The target was AsnC, a bacterial transcriptional regulatory protein. Its site spanned short stretches of helix and their adjoining loops, where a patch of leucine, valine and threonine side chains was bordered by positively charged residues.

Target sequence: MLHSSHMSSSEVLDRLDHSLIAALRKDGRAPVAELARELGVTRTTVTKRIERLQEHGVIVGFTVQLGHDAAHDVRAICHLAIEGRTMNAAIATLRGMPAVTGLHATNGEWDLIAELTVPTLADVDHTLGRIREITGVHRSETSLLLRSVLV

Starting minibinder, 91 residues: GLIAEIRYLIRKLYRMLANGDPLNDIDRTLDKLDLLFYDLNKYVKANAGSENGPELKKLLNEFKAFVEDLQEKFAEAKKEYRRRFGHHHHQ

The two are predicted to dock like this:
């Protein structure tokens, strides 16, 4: 059963919440005792904050990060310039593509940033071909993410 | 400063608990105390090597004891509220 009681968009995270999230980003399996020691607060404080962040949808879940050899996925960042009248249709098409694992509205000379995650370079090429066929996409620029230099 | 504000919030929370203030008001005030205690811990760690480092650490430990006691008392207050009001309207 999927339902959520999550925070409204107007709720504000404090500095402790942000530090807790940062610590969990580094180690999602960090024990409460370790988090409390690292952050210099009580275990009760840590437990309360994590539970509330999860309950309110600020923390939606945890995932695993696979090593280069184990994952073999190719990641890319695609910048898109899209005619305004077709923006909503283009977003809907991109949202329906399994290769698109992130999609962001942005400002400046680009309108959207799409994050791609696919098994092979051939899959990147296929996905870019489909993106270029989207009505209203008049420019695109793609960068492969070869390796992470700061995690 | 930070130390005075923490002392003030500790005293305020003991008063609020004694007075039976609304649980959401106590929770909000305790959240602020937790945040300032986090700030104090960061300050003490940054100044551990200073001349005042040992004194600051002693103060931090004293405040930790109050924070823990207040958290325990608030947990008991929440339990008492559930016993009196929270359960029979749904069951």
């Amino acid at each position: 059963m999927l339902h959520s009681s999550h925070m409204s968009s107007s709720e504000v995270l404090d500095r402790l919440d942000h530090s807790l999230i940062a610590a969990l980003r580094k180690d999602g399996r960090a024990p409460v005792a370790e988090l409390a020691r690292e952050l210099g607060v009580t275990r009760t404080t840590v437990t309360k904050r994590i539970e509330r962040l999860q309950e309110h949808g600020v923390i939606v879940g945890f995932t695993v990060q696979l090593g280069h050899d184990a994952a073999h996925d190719v990641r890319a960042i695609c910048h898109l310039a899209i005619e305004g009248r077709t923006m909503n249709a283009a977003i809907a098409t991109l949202r329906g593509m399994p290769a698109v694992t992130g999609l962001h509205a942005t400002n400046g000379e680009w309108d959207l940033i799409a994050e791609l995650t696919v098994p092979t370079l051939a899959d990147v090429d296929h996905t870019l071909g489909r993106i270029r066929e989207i009505t209203g996409v008049h420019r695109s620029e793609t960068s492969l993410l070869l390796r992470s230099v700061l995690v | 400063g930070l130390i005075a504000e923490i002392r003030y919030l500790i005293r305020k929370l003991y008063r609020m608990l004694a007075n039976g203030d609304p649980l959401n008001d106590i929770d909000r005030t305790l959240d602020k105390l937790d945040l300032l205690f986090y700030d104090l811990n960061k300050y003490v760690k940054a100044n551990a090597g200073s001349e005042n480092g040992p004194e600051l650490k002693k103060l931090l430990n004293e405040f930790k004891a109050f924070v823990e006691d207040l958290q325990e008392k608030f947990a008991e207050a929440k339990k008492e509220y559930r016993r009196r009001f929270g359960h029979h309207h749904h069951q």

The binder met this site with its second and third helices. On helix 2, Leu35, Phe37 and Tyr38 covered the region around target Leu16, Leu39 and Val41. Binder Asp27 and Asp31 formed salt bridges with target Lys48 and Arg52, and binder Asp39 paired with target Arg15. On helix 3, Glu68 and Gln71 lay against target Thr42.

Every structure, and every gain, loss or lack of change described here, was computed rather than measured. Each variant was built on the running best and compared with it.

## Variant 1: L35R/F37H

Binder Leu35 rested against target Asp14, Arg15 and Leu16, while binder Phe37 covered target Val41. With arginine and histidine in their places, computed binding went down sharply, and no reliable bound arrangement emerged. A positive charge beside target Arg15 may have been unfavorable, although either substitution could have caused the loss.

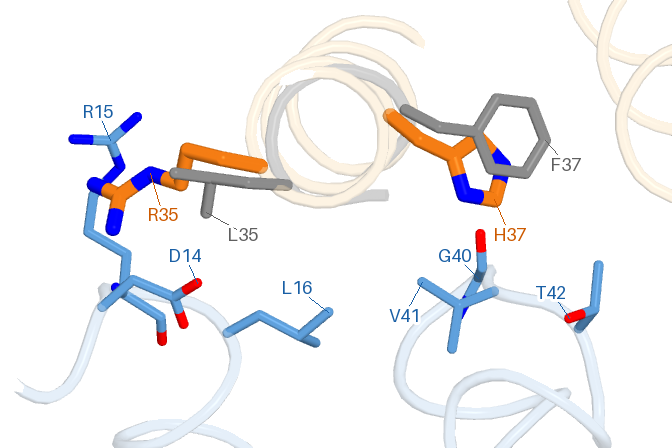
L35R/F37H overlaid on the earlier pose, with old side chains in gray, new ones in orange, and target Asp14, Arg15, Leu16 and Gly40 to Thr42 in blue. Each close-up shows one of several predicted models, with close polar atoms joined by dashes; some don't hold up in repeat predictions, and the text doesn't count them.

## Variant 2: D34T/F37S

Threonine replaced binder Asp34, which touched and hydrogen-bonded to target Thr45, and serine replaced the Phe37 ring over target Val41. This variant was expected to be a much weaker binder. Its position on the target was uncertain. It had given up both a negative charge near a basic surface and a broad nonpolar side chain, and either might have mattered.

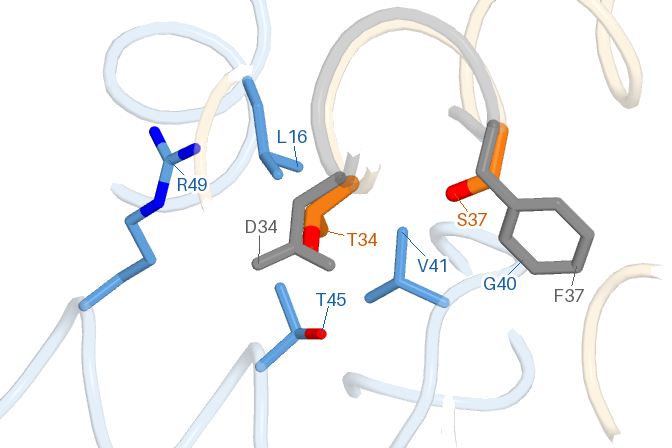
D34T/F37S superimposed on the earlier pose, near target Val41, Thr45 and Arg49.

## Variant 3: F37M

Binder Phe37, the helix 2 partner of target Val41, was changed alone to methionine. Predicted affinity decreased, and the new contacts could not be assigned with confidence. Methionine is also nonpolar, but in these surroundings its flexible chain may have supported the interface less well than the rigid ring.

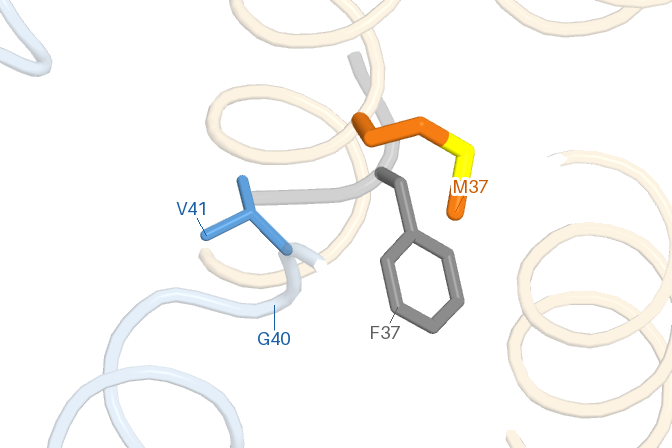
F37M beside target Gly40 and Val41.

## Variant 4: Y38N

Binder Tyr38 lay among target Arg15, Leu16, Ser19, Leu39 and Val41 and made a hydrogen bond to that serine. Substituting asparagine was expected to reduce affinity greatly. The modelled complex was unreliable, but a short amide probably could neither fill the ring's space nor reach as far as its hydroxyl.

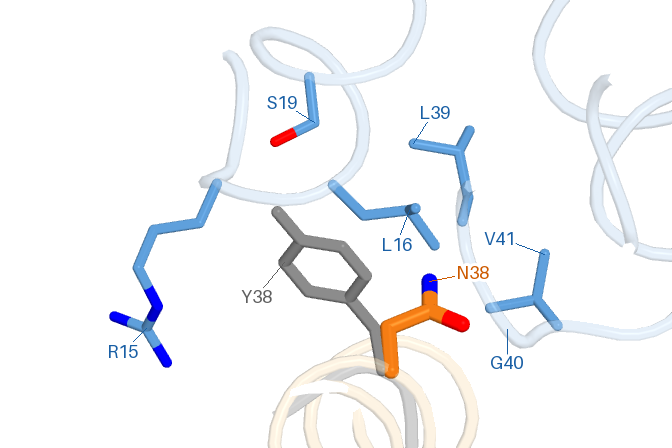
Y38N placed on the earlier pose, among target Arg15, Leu16, Ser19, Leu39 and Val41.

## Variant 5: D34Y/L35D

Binder Asp34, the hydrogen-bond partner of target Thr45, became tyrosine, and binder Leu35, against target Asp14 to Leu16, became aspartate. The variant was predicted to bind far more weakly and had no well-defined placement. The ring may have crowded target Thr45, or the new carboxylate may have been repelled by target Asp14. The two effects could not be separated.

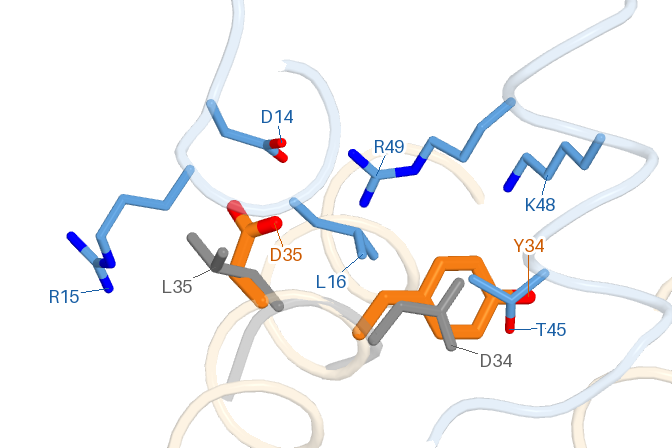
D34Y/L35D overlaid on the earlier pose, with target Asp14 to Leu16, Thr45, Lys48 and Arg49.

## Variant 6: Y38Q

Glutamine replaced binder Tyr38, whose side chain spanned target Leu16, Ser19 and Leu39. Computed binding went down steeply, leaving no trustworthy contacts to inspect. Glutamine is one methylene longer than asparagine, so a little extra reach seemed insufficient to replace an aromatic surface.

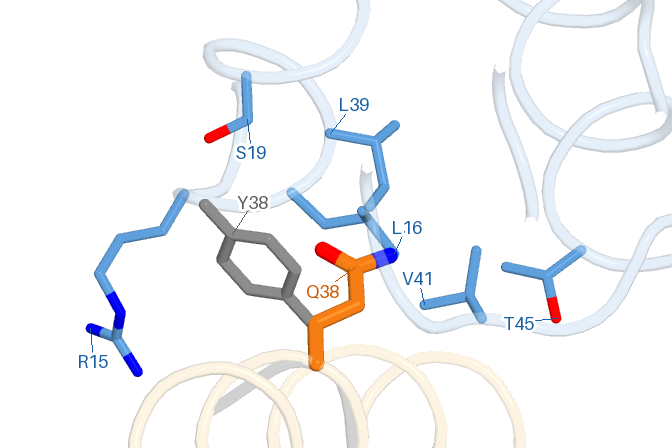
Y38Q set on the earlier pose, among target Arg15, Leu16, Ser19, Leu39, Val41 and Thr45.

## Variant 7: F37I

Binder Phe37, on target Val41, was exchanged for the branched aliphatic isoleucine. Predicted affinity was essentially unchanged, and the starting design remained the running best.

Ile37 kept the contact with target Val41, although binder Tyr38 lost its own. Binder Asp34 gained a salt bridge to target Lys48, and binder Lys64 and Val67 settled against target Gly40 and Thr42, respectively. These shifts may have offset one another, and they suggested that position 37 did not require a ring.

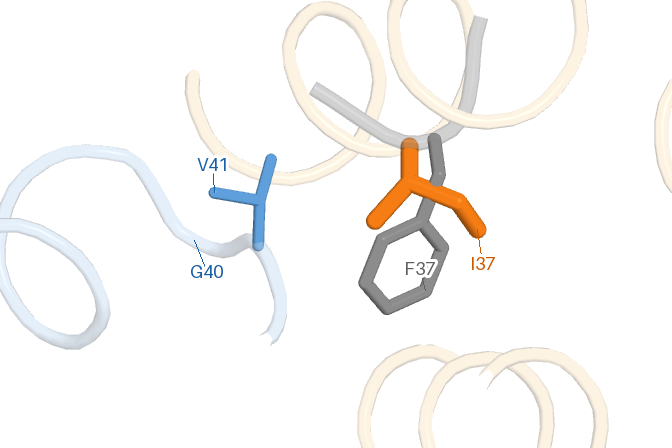
F37I next to target Gly40 and Val41.

## Variant 8: L35Y

Tyrosine took the place of binder Leu35, which contacted target Asp14, Arg15 and Leu16. The substitution was expected to reduce affinity severely. No dependable complex was obtained, perhaps because a long, rigid ring could not fit so close to the start of the target helix.

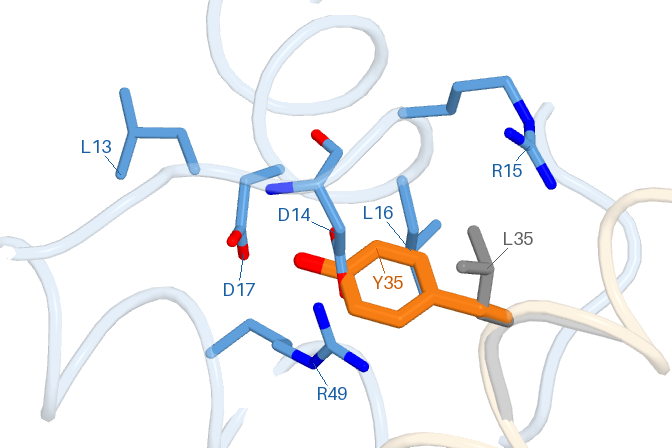
L35Y superimposed on the earlier pose, with target Leu13 to Asp17 and Arg49.

## Variant 9: Y38S/Q71L

Serine replaced binder Tyr38 at the patch around target Leu16 and Ser19. On helix 3, leucine replaced Gln71, which hydrogen-bonded to target Thr42 and Thr45 and touched Thr44. Predicted affinity decreased greatly, and the binding geometry was unresolved. The loss was consistent with the other Tyr38 substitutions, though leucine's inability to make side-chain hydrogen bonds may have contributed.

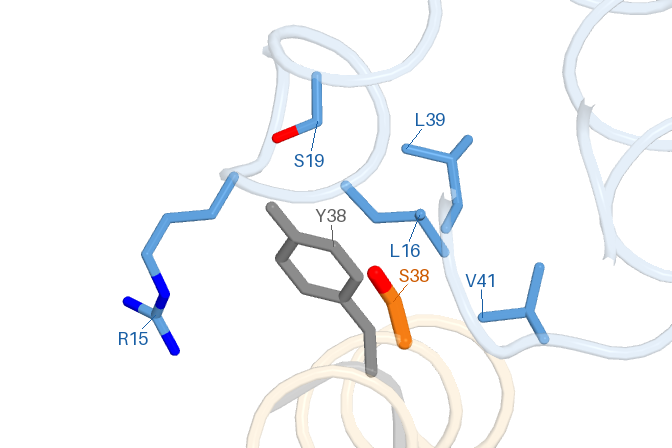
Y38S placed on the earlier pose, among target Arg15, Leu16, Ser19, Leu39 and Val41.

## Variant 10: D39E/Q71M

Binder Asp39, paired with target Arg15, was lengthened to glutamate, and binder Gln71, at target Thr42, Thr44 and Thr45, became methionine. The result was expected to be a weaker binder, and its interface could not be modelled reliably. Glutamate kept the charge but may have misplaced it, while methionine lacked the amide that had bonded to the threonines.

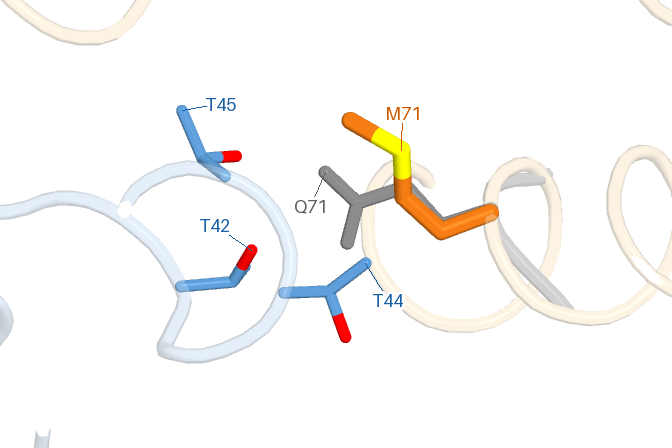
Q71M overlaid on the earlier pose, beside target Thr42, Thr44 and Thr45.

## Variant 11: L60H

Leu60, on binder helix 3, made no consistent contact with the target. With histidine there, computed binding went up, and this variant became the running best.

His60 lay against target Gly40 and hydrogen-bonded to its backbone. Binder Asn41 also gained a hydrogen bond to the backbone of target Leu39. Because glycine leaves the main chain accessible, a likely explanation was that histidine could engage a polar group that leucine could not.

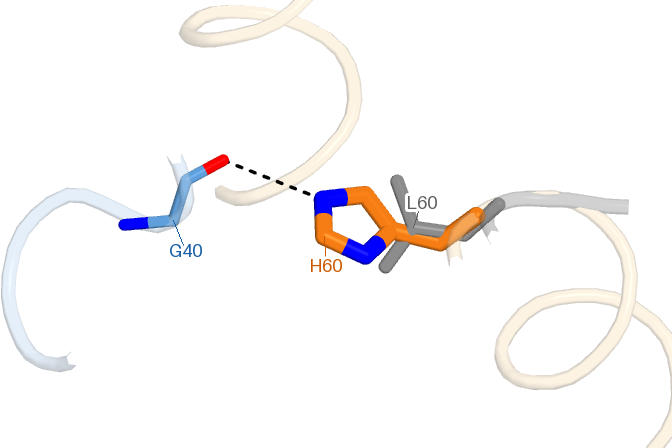
L60H beside target Gly40.

## Variant 12: L35N/K45A

In the design carrying His60, asparagine replaced binder Leu35, next to target Asp14 to Leu16. Alanine replaced binder Lys45, which hydrogen-bonded from helix 2 to the backbone of target Glu38. The variant was predicted to bind more weakly and was set aside.

Asn35 touched target Asp14 and Arg15 and bonded to the backbone of Arg15 and Leu16, while binder Asp31 gained a salt bridge to target Arg49. However, Ala45 made no lasting contact, and binder Gln71 lost both its packing and its hydrogen bond with target Thr42. The new polar interactions apparently did not repay these losses.

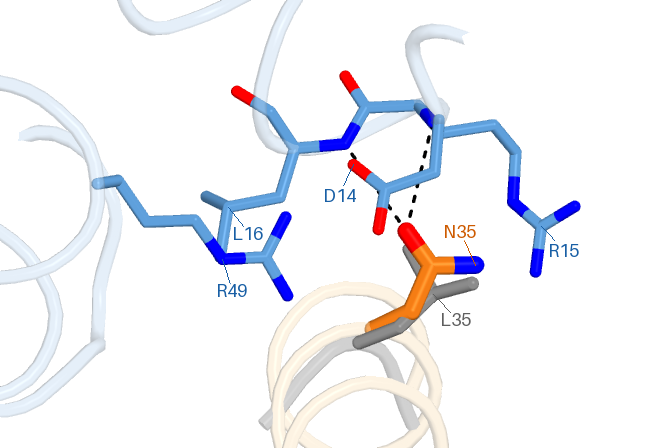
L35N with target Asp14, Arg15, Leu16 and Arg49.

## Variant 13: L35V/K64L

Binder Leu35, on target Asp14 to Leu16, was shortened to valine, and Lys64 on binder helix 3, which only grazed target Thr42, became leucine. Predicted affinity increased, so both substitutions joined His60 in the running best.

Val35 retained target Asp14 and Arg15 but no longer reached Leu16, and Leu64 lightly brushed target Val41 and Thr42. Elsewhere, binder Asp34 gained a salt bridge to target Arg49, and binder Asn41 came against target Leu39. The smaller valine may have let helix 2 sit closer, or leucine may have suited the loop better than a charged lysine. Neither was tested alone.

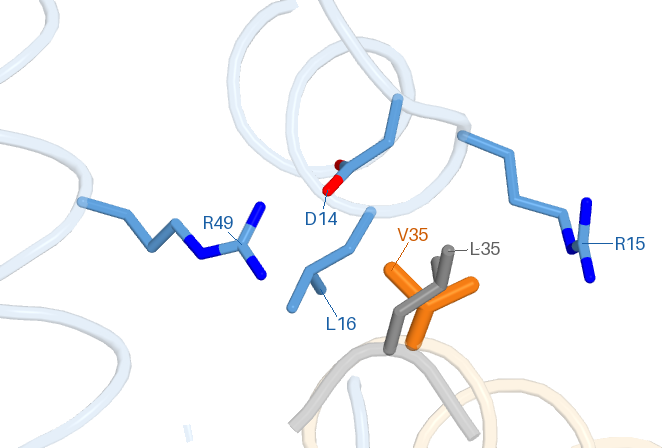
L35V near target Asp14, Arg15, Leu16 and Arg49.

## Variant 14: N41R

Binder Asn41 fitted against target Leu39 and Gly40 and hydrogen-bonded to the backbone of target Glu38 and Leu39. The arginine variant was expected to be a far weaker binder and was not retained. It adopted no convincing bound position, possibly because the long, charged side chain could not occupy the space of a compact amide.

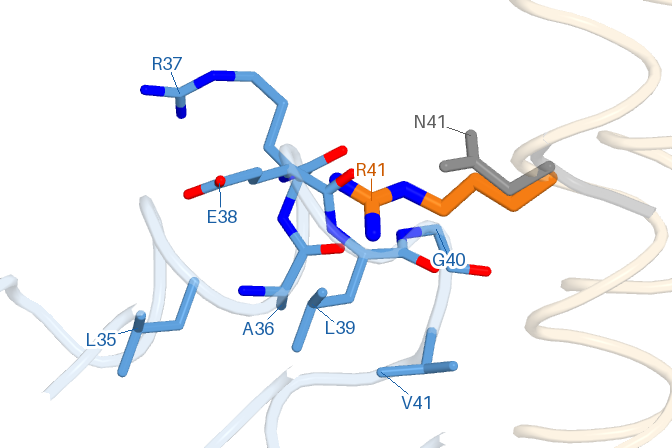
N41R set on the earlier pose, alongside target Leu35 to Val41.

## Variant 15: V35E/H60S

Glutamate replaced binder Val35, against target Asp14 and Arg15, and serine replaced binder His60, the partner of target Gly40. Computed binding went down by a wide margin, and the running best stood. With no reliable geometry, the cause remained open. Glutamate may have been repelled by target Asp14, and serine was probably too short to reach the loop backbone.

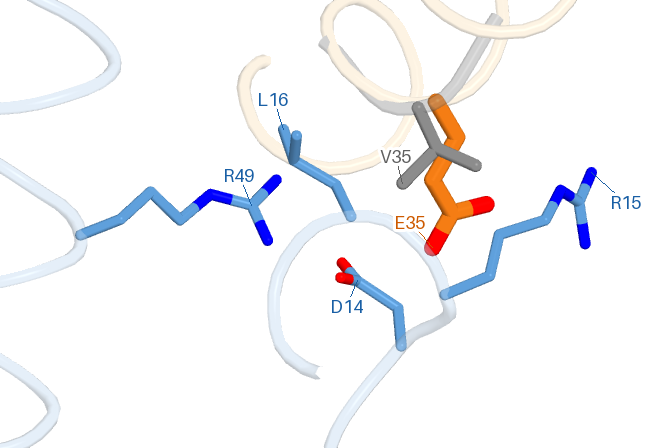
V35E superimposed on the earlier pose, with target Asp14, Arg15, Leu16 and Arg49.

## Variant 16: F37M

In the running best, binder Phe37 only skimmed target Gly40 and Val41. Replacing it with methionine was expected to enhance affinity, and the substitution was kept.

Met37 touched the same residues just as lightly, so the contacts did not explain the gain. The same substitution had decreased predicted affinity in the starting design, which suggested that its effect depended on the intervening changes at binder positions 35, 60 and 64.

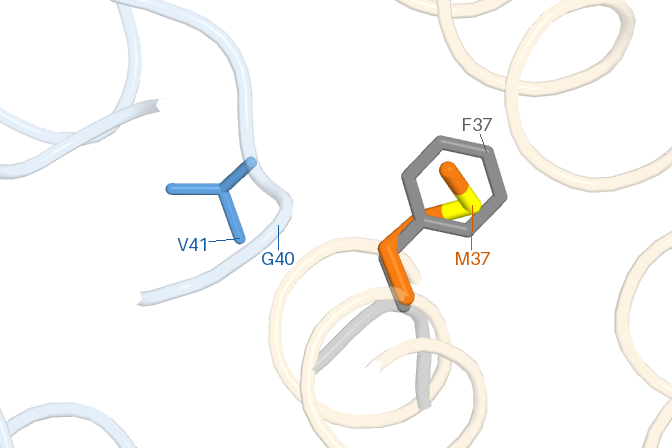
F37M with target Gly40 and Val41.

## What the predictions favor

The best design overall carried L35V/F37M/L60H/K64L. It was predicted to bind far more tightly than the starting design, through a confidently modelled interface.

Final sequence: GLIAEIRYLIRKLYRMLANGDPLNDIDRTLDKLDVLMYDLNKYVKANAGSENGPELKKLHNEFLAFVEDLQEKFAEAKKEYRRRFGHHHHQ

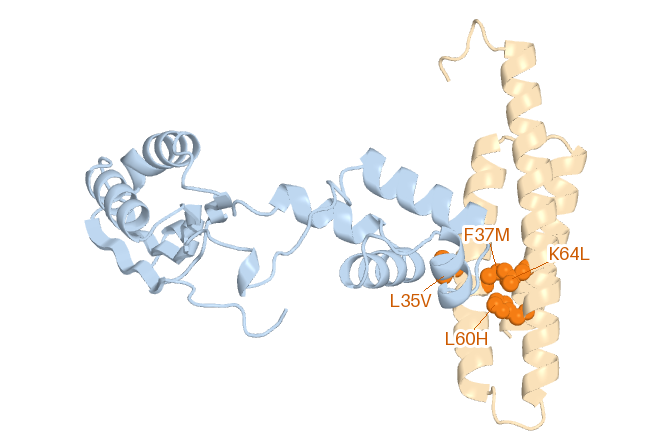
The final complex, with the target in pale blue, the binder in pale orange and the side chains that differ from the start as orange spheres.

At the center of the interface, the predictions favored binder Tyr38, covering target Leu16 and Leu39 and bonding to Ser19. Binder aspartates at 27, 31, 34 and 39 complemented the target's basic border of Arg15, Lys48, Arg49 and Arg52, although their individual contributions were not isolated. Hydrogen-bonding side chains, binder Asn41, Lys45 and His60, held the target backbone around Glu38 and Gly40, while binder Gln71 engaged target Thr42 and Thr45.

Around these anchors, the predictions favored a compact aliphatic residue at binder position 35, with valine there accompanied by leucine at 64, and a nonpolar residue at 37 whose best identity depended on context. They disfavored small polar replacements for Tyr38, tyrosine at 35 and arginine at 41. Charge at 35, polar residues at 37 and nonpolar residues at 71 also appeared best avoided, though that evidence came only from paired substitutions.